# Side-chain swaps in a nanobody against a DUF3297 family protein

The target is a DUF3297 family protein from Oceanospirillaceae, or possibly one domain of it. Its site combines hydrophobic residues from strands, loops and a helix with several acidic side chains and arginines.

Target sequence: MSDSKPELPNHLSINPRSPHYVEACFEFDIGIRFKGKERTDVEEYNISEGWVKVASPTAKDRFGRPLLMKLKGEVEAFYK

Starting nanobody (VHH, 117 residues): QVQLQESGGGLVQPGGSLRLSCAASGSISSIFLNGWYRQAPGKQRELVAAIYSDGDTYYADSVKGRFTISRDNAKNTVYLQMNSLKPEDTAVYYCTAREGPFRRNYWGQGTQVTVSS

In silico complex, binder last:
């Protein structure tokens, strides 16, 4: 017997252009807990290295896009 | 649940234009990311264009300058304007929508685009 959902990887990005994007994982909603609290603004995570990336609400790069901020801490990912 | 319906595909001569539409319906609150993918026979599905809720866009190198993605938020509809079409653009085109960064992708059924003389 096998699962129909792929195991969530250690490192996953929402960006289809990223080498860490795994399309099959996005057949279902994914939850991210950071330091024990669920966040809905995460755009990339790494569990073993213990970080998430979230868009800055105010800071922009030179192209006007939100800068991604890396936040260090315990990460848990799960399918909802 | 979100449902996506593509339209606007068809047969067109090289150099011609088509405009694809993708209407979203169902239990929808907001769209974070829309995309257009295509899959030609015998090839892997590829991302062609994307538009984020903040208006930022992406285009594959193969379509830059010829294709334009746009979105009408009032109608929950995303468009793909395809100009200067080439036989290499022949594919089934799929639209996608995602309601948040780590939310699931919704996929349309696809619309065929055929570029042939």
């Amino acid at each position: 017997m096998s699962d129909s959902k792929p195991e969530l990887p250690n490192h996953l990005s929402i960006n289809p252009r990223s080498p860490h994007y795994v399309e099959a994982c996005f057949e279902f909603d994914i939850g991210i807990r950071f330091k024990g609290k669920e966040r809905t603004d995460v755009e990339e995570y790494n569990i073993s290295e213990g970080w998430v990336k979230v868009a800055s609400p105010t800071a922009k790069d030179r192209f006007g896009r939100p800068l991604l901020m890396k936040l260090k801490g315990e990460v848990e990912a799960f399918y909802k | 649940q979100v449902q996506l319906q593509e339209s606007g595909g068809g047969l067109v001569q090289p150099g011609g234009s088509l405009r694809l539409s993708c209407a979203a319906s169902g239990s929808i609150s907001s769209i974070f990311l829309n995309g257009w993918y295509r899959q030609a026979p015998g090839k892997q599905r590829e991302l062609v264009a994307a538009i984020y809720s903040d208006g930022d866009t992406y285009y594959a190198d193969s379509v830059k300058g010829r294709f334009t993605i746009s979105r009408d938020n009032a109608k929950n509809t995303v468009y793909l304007q395809m100009n200067s079409l080439k036989p290499e653009d022949t594919a089934v085109y799929y639209c996608t929508a995602r309601e948040g960064p780590f939310r699931r992708n919704y996929w349309g059924q696809g619309t065929q685009v055929t570029v042939s003389s």

Numbering is sequential along each chain and follows no antibody scheme. All structures and changes in binding described here come from computation, with no experimental measurement.

At the start, the nanobody's CDR3 places Phe102 among the target's Leu12, Ile14, Phe26, Ile30, Ile32, Val42, Glu43, Glu44 and Tyr45. The nanobody's Arg45, Asp56 and Arg103 form salt bridges with the target's Glu23, Arg65 and Asp29, respectively. Each variant is built on and compared with the working design, the best so far. Swaps always refer to the nanobody.

## 1. Y52F+Y58E+F102I

With Y52F+Y58E+F102I, the modelled interface deteriorates sharply. No reliable pose emerges, so new contacts cannot be read. The variant removes the CDR2 ring that rests on the target's Arg17 and replaces the extensively packed Phe102 with a smaller, branched residue. Poor filling of the hydrophobic pocket is a plausible cause, although the swaps are not separated.

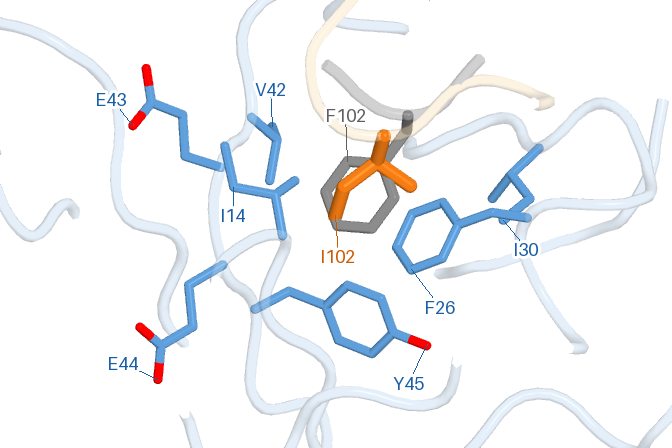
F102I near the target's Ile14, Phe26, Ile30 and Tyr45, with the old side chain gray, the new one orange and target residues blue. The close-ups each come from a single predicted structure, whose polar contacts are dashed; only those that persist from model to model count as bonds in the text.

## 2. F32H+Y52F+E99L

F32H+Y52F+E99L leaves the modelled interface about as good as before. In CDR1, His32 meets the target's Ile14 as phenylalanine did. Phe52 settles against the target's Asn15, which tyrosine only grazed, and neither residue at 99 makes a lasting contact. The nanobody's Arg98 and Pro101 lose contact with the target's Tyr21 and Glu43, respectively, so small gains and losses may cancel. The starting design stays.

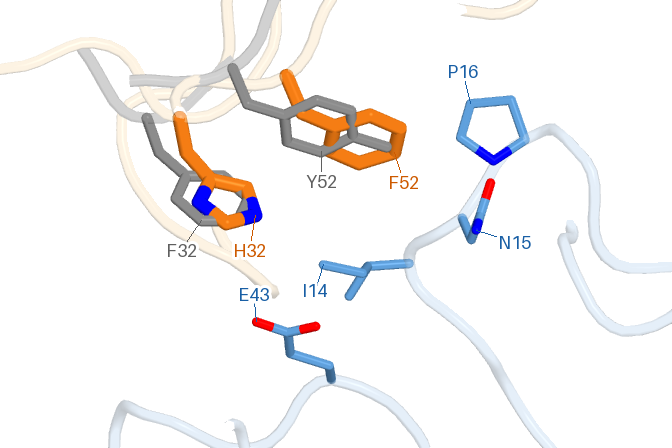
Y52F and F32H with the target's Ile14, Asn15, Pro16 and Glu43.

## 3. F102W

The single swap F102W improves the modelled interface. Tryptophan keeps the pocket contacts except that with the target's Glu44, and preserves the backbone hydrogen bond to Ile30. It also bonds to the backbone of the target's Val42, which a phenyl ring cannot do. A larger ring carrying a hydrogen-bond donor probably explains the gain, and this variant becomes the working design.

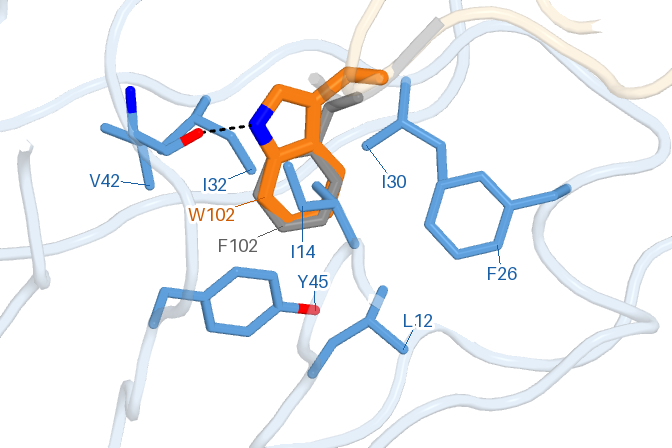
F102W among the target's Leu12, Phe26, Ile30, Val42 and Tyr45.

## 4. L33F+P101Q+R104A

The modelled interface deteriorates severely under L33F+P101Q+R104A. Phe33 still lies on the target's Pro16, and Gln101 on its Ile14. Ala104 retains the target's Phe28 and the backbone bond to Asp29, losing only Glu27. So small a change in contacts does not explain the result, though removing proline may loosen CDR3.

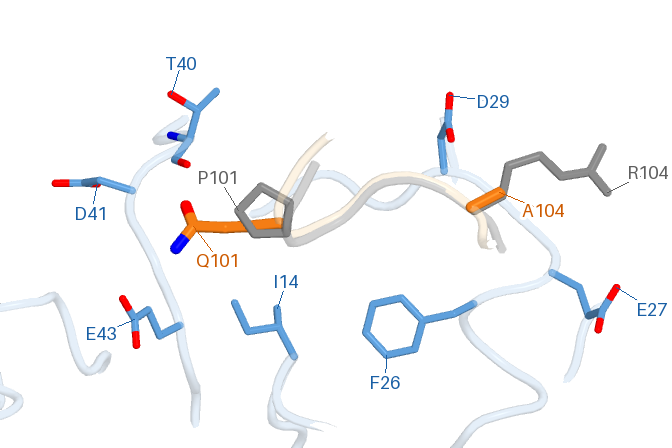
R104A and P101Q with the target's Ile14, Glu27, Asp29 and Glu43.

## 5. Y58D+P101R+N105Y

Y58D+P101R+N105Y also brings a large deterioration in the modelled interface. Yet Asp58 trades packing on the target's Arg17 for a salt bridge, Arg101 pairs with the target's Glu43, and Tyr105 adds packing on its Phe26. The contacts leave the loss unexplained. Exposed charge pairs often contribute little, and may not repay the removal of a tyrosine ring and a proline.

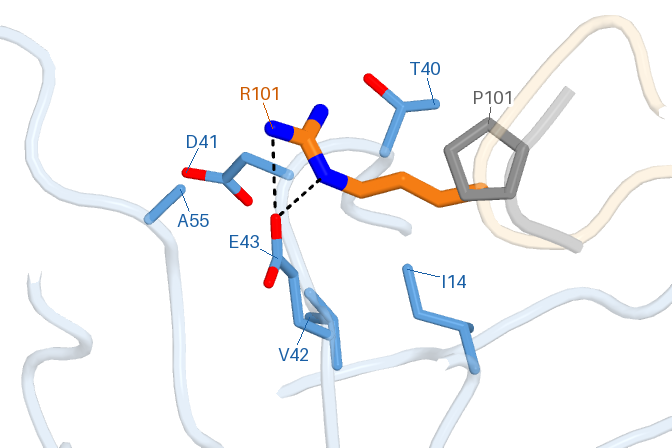
P101R beside the target's Ile14, Asp41 and Glu43.

## 6. W102I+R104N

After W102I+R104N, the modelled interface deteriorates badly, and no dependable pose remains. Isoleucine offers neither the broad ring of Trp102 nor its side-chain hydrogen bond, and asparagine is shorter than the Arg104 that lay along the target's Glu27 and Phe28. The resemblance to variant 1 suggests that the pocket needs an aromatic residue, though isoleucine is never tested alone.

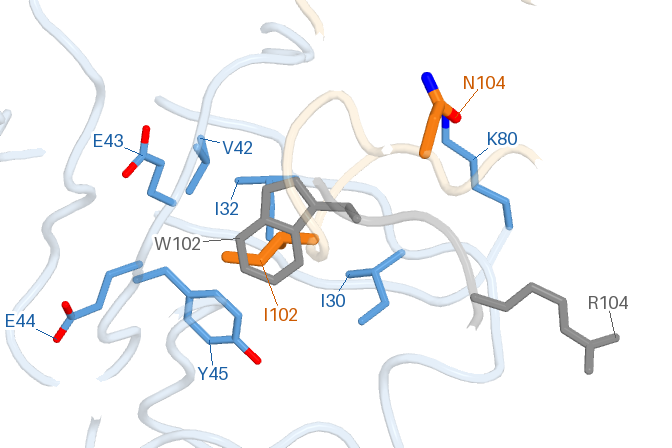
W102I and R104N with the target's Ile30, Ile32, Val42 and Tyr45.

## 7. Y52R+R98I+R104L

Y52R+R98I+R104L causes the modelled interface to deteriorate steeply. The nanobody cannot be placed with confidence. In the working design, Tyr52 hydrogen-bonds to the target's Asn15, while Arg98 bonds to the backbone of the target's Ile14 and leans on Phe26. Isoleucine has no side-chain donor to replace that of Arg98, one possible cause among several.

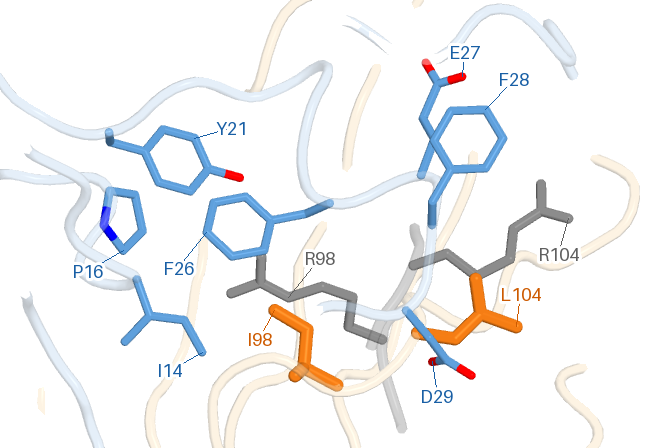
R104L and R98I near the target's Ile14, Phe26, Glu27 and Phe28.

## 8. Y58F+R104A

For Y58F+R104A, the modelled interface deteriorates. Phe58 still covers the target's Arg17, and Ala104 keeps the contacts arginine made. The hydrogen bond to the target's Tyr21 passes from the nanobody's Asn105 to Arg98. These contacts offer no clear cause, but losing a positive charge beside the target's acidic Glu27 and Asp29 may contribute.

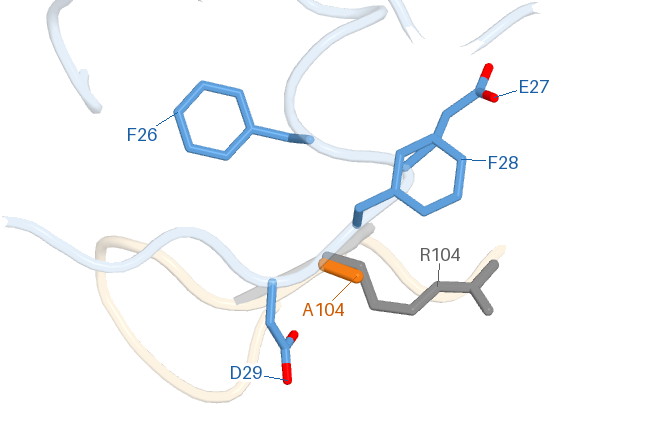
R104A beside the target's Phe26, Glu27, Phe28 and Asp29.

## 9. P101S

P101S alone makes the modelled interface deteriorate. Serine touches the target's Ile14 as proline did, and the nanobody's Arg98 even regains its bond to the target's Tyr21. Proline's value may therefore lie in restraining the backbone just before the pocket residue at 102, which would also fit variants 4 and 5.

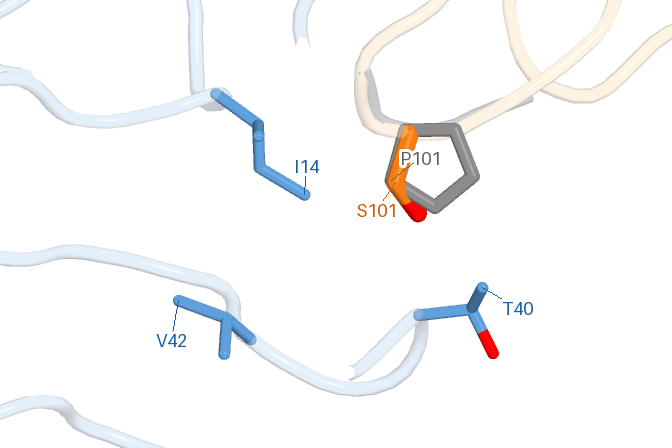
P101S with the target's Ile14, Thr40 and Val42.

## 10. L33E+R103N

With L33E+R103N, the modelled interface improves. Glu33 only brushes the target's Pro16, on which leucine packed, and Asn103 replaces the salt bridge to the target's Asp29 with a hydrogen bond. The nanobody's Tyr52 also loses its bond to the target's Asn15. The gain is not evident from these contacts and cannot be assigned to either swap, but the salt bridge appears dispensable. Both swaps enter the working design.

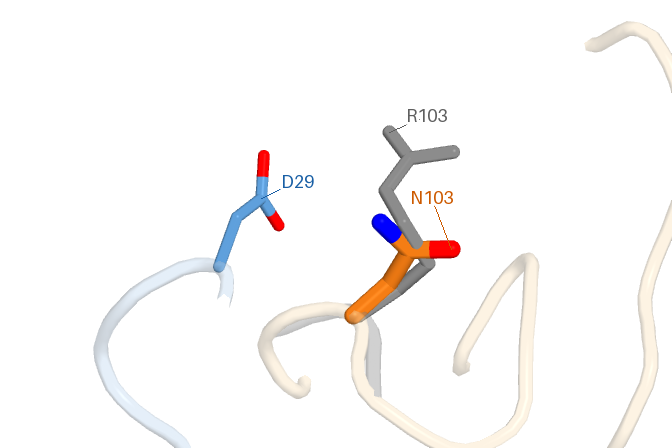
R103N next to the target's Asp29.

## 11. Y52E+R98K+R104H

The modelled interface deteriorates greatly with Y52E+R98K+R104H. Glu52 holds no stable contact, while His104 keeps arginine's contacts and adds a hydrogen bond to the target's Asp29. Lys98 loses the bond to the target's Ile14 backbone and merely grazes Phe26. As in variant 7, arginine's reach and flat, hydrogen-bonding head may be what is missing at 98, though Tyr52 and Arg104 are also replaced both times.

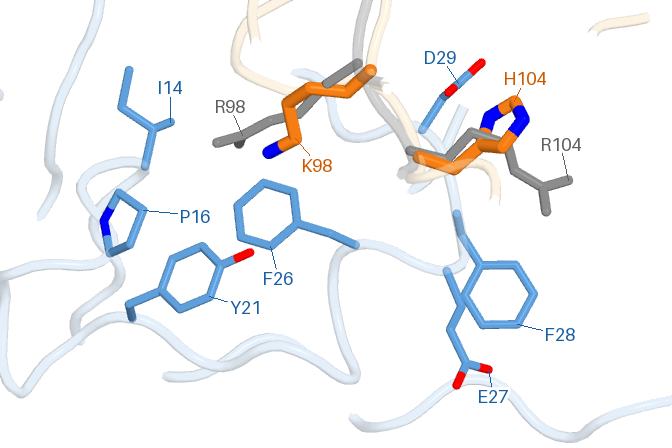
R104H and R98K with the target's Ile14, Phe26, Phe28 and Asp29.

## 12. Y52R+P101V+N105Y

Y52R+P101V+N105Y produces a marked deterioration of the modelled interface. Arg52 gains a salt bridge to the target's Glu43, and Val101 stays on its Ile14. Tyr105 packs against the target's Tyr21 and Phe26 but gives up asparagine's hydrogen bond to Tyr21. Again a new charge pair fails to rescue a variant lacking Pro101, although the other swaps may share the cost.

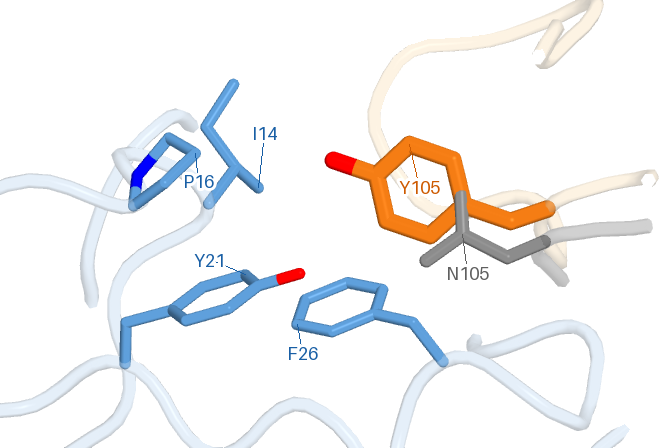
N105Y near the target's Ile14, Pro16, Tyr21 and Phe26.

## 13. Y52H+Y58R+R104V

Under Y52H+Y58R+R104V, the modelled interface deteriorates drastically. No trustworthy pose is found. Tyr52 had only a light hold on the target's Pro16 and Arg17. Arg58 would put a positive charge beside that arginine, while Val104 removes one near the target's Glu27 and Asp29, and either change could be unfavorable.

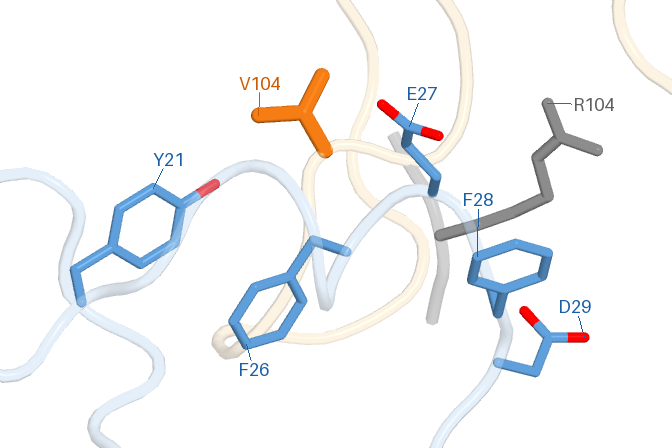
R104V, with the variant laid onto the earlier design's pose, beside the target's Glu27, Phe28 and Asp29.

## 14. S53Y+W102F

The modelled interface is essentially unchanged in quality by S53Y+W102F. Phe102 fills the same pocket without the hydrogen bond to the target's Val42. In CDR2, Tyr53 just reaches the target's Glu43, Ala55 and Pro66, where serine made no steady contact. The framework's Arg45 gains a salt bridge to the target's Glu27, while CDR3 loses some hold on Ile14 and Tyr21. These changes seem to balance, and the working design keeps Trp102.

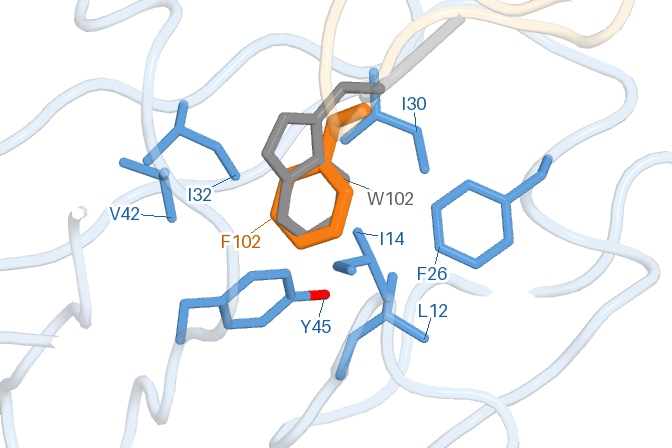
W102F among the target's Leu12, Ile14, Ile30, Val42 and Tyr45.

## 15. W102F

On its own, W102F makes the modelled interface deteriorate. Pocket packing persists, but the hydrogen bond to the target's Val42 disappears, as do those from the nanobody's Arg98 and Asn105 to the target's Ile14 and Tyr21. This mirrors variant 3 and implies that Tyr53, despite its light contacts, offsets the loss of tryptophan in variant 14.

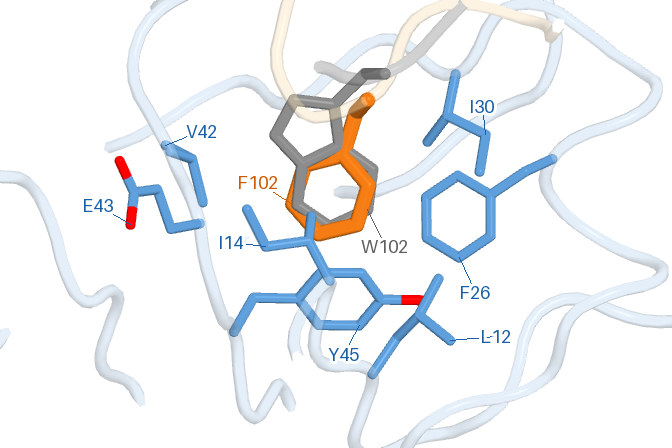
W102F with the target's Ile14, Phe26, Val42, Glu43 and Tyr45.

## 16. S53Y+E99P+W102F

S53Y+E99P+W102F improves the modelled interface. Tyr53 and Phe102 sit much as in variant 14, which differs only by lacking E99P, so proline supplies the gain in this background. Like glutamate, Pro99 has no persistent target contact, and it probably acts by shaping CDR3. The nanobody's Pro101 shifts from the target's Ile14 to Asp41, Val42 and Glu43, and its Asp54 now packs on the target's Arg65. All three swaps are carried forward.

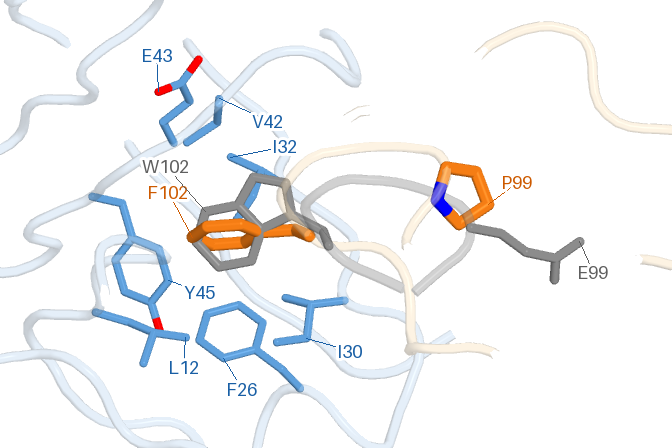
W102F and E99P with the target's Phe26, Ile30, Val42, Glu43 and Tyr45.

## 17. P101L

With P101L, the modelled interface deteriorates heavily. Leucine reaches the target's Ile14 and keeps Asp41 and Glu43, but loses Val42. Farther away, the nanobody's Phe32, Arg45 and Asp54 lose contact with the target's Glu43, Glu27 and Arg65, respectively. Such scattered losses suggest that Pro101 helps set how the nanobody sits, a role that hydrophobic bulk does not replace.

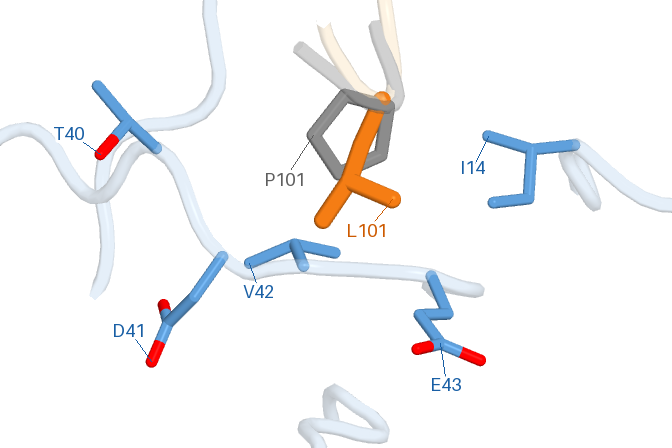
P101L beside the target's Ile14, Asp41, Val42 and Glu43.

## The resulting design and what the target favors

Variant 16 is the best overall, with a confidently modelled interface that is greatly improved over the start. It carries L33E+S53Y+E99P+R103N, and position 102 has returned to phenylalanine.

Final nanobody: QVQLQESGGGLVQPGGSLRLSCAASGSISSIFENGWYRQAPGKQRELVAAIYYDGDTYYADSVKGRFTISRDNAKNTVYLQMNSLKPEDTAVYYCTARPGPFNRNYWGQGTQVTVSS

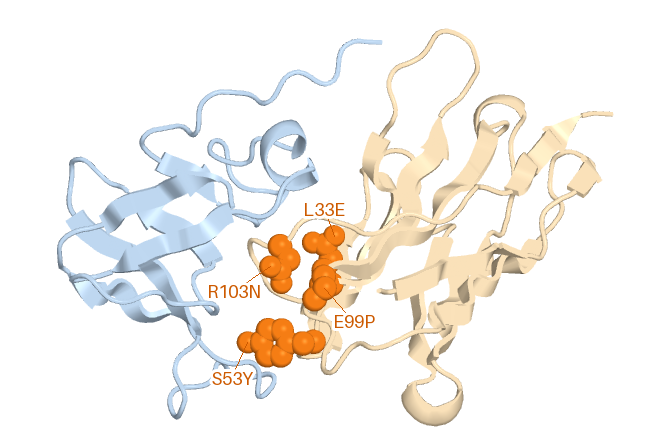
The final complex, with the target pale blue, the nanobody pale orange and side chains that differ from the start as orange spheres.

The predictions favor an aromatic residue at nanobody position 102, filling the pocket around the target's Leu12, Ile14, Phe26, Ile30 and Tyr45. Tryptophan beats phenylalanine in direct comparisons, but is untested alongside Tyr53 and Pro99. Proline is favored at 101 and, in the final background, at 99, probably to hold the loop in shape.

Around this core, the models favor keeping the nanobody's Arg98 against the target's Ile14 and Phe26, Arg104 along Phe28 and Asp29, Asn105 at Phe26, and Tyr58 over Pro16 and Arg17, although these positions are only changed in combination. A neutral hydrogen-bonding residue suffices at 103. The salt bridges from the nanobody's Arg45 and Asp56 persist but are never tested.

The predictions argue against replacing Pro101 and, less directly, against isoleucine at 102 or giving up Tyr52, Tyr58 or Pro101 for a new salt bridge.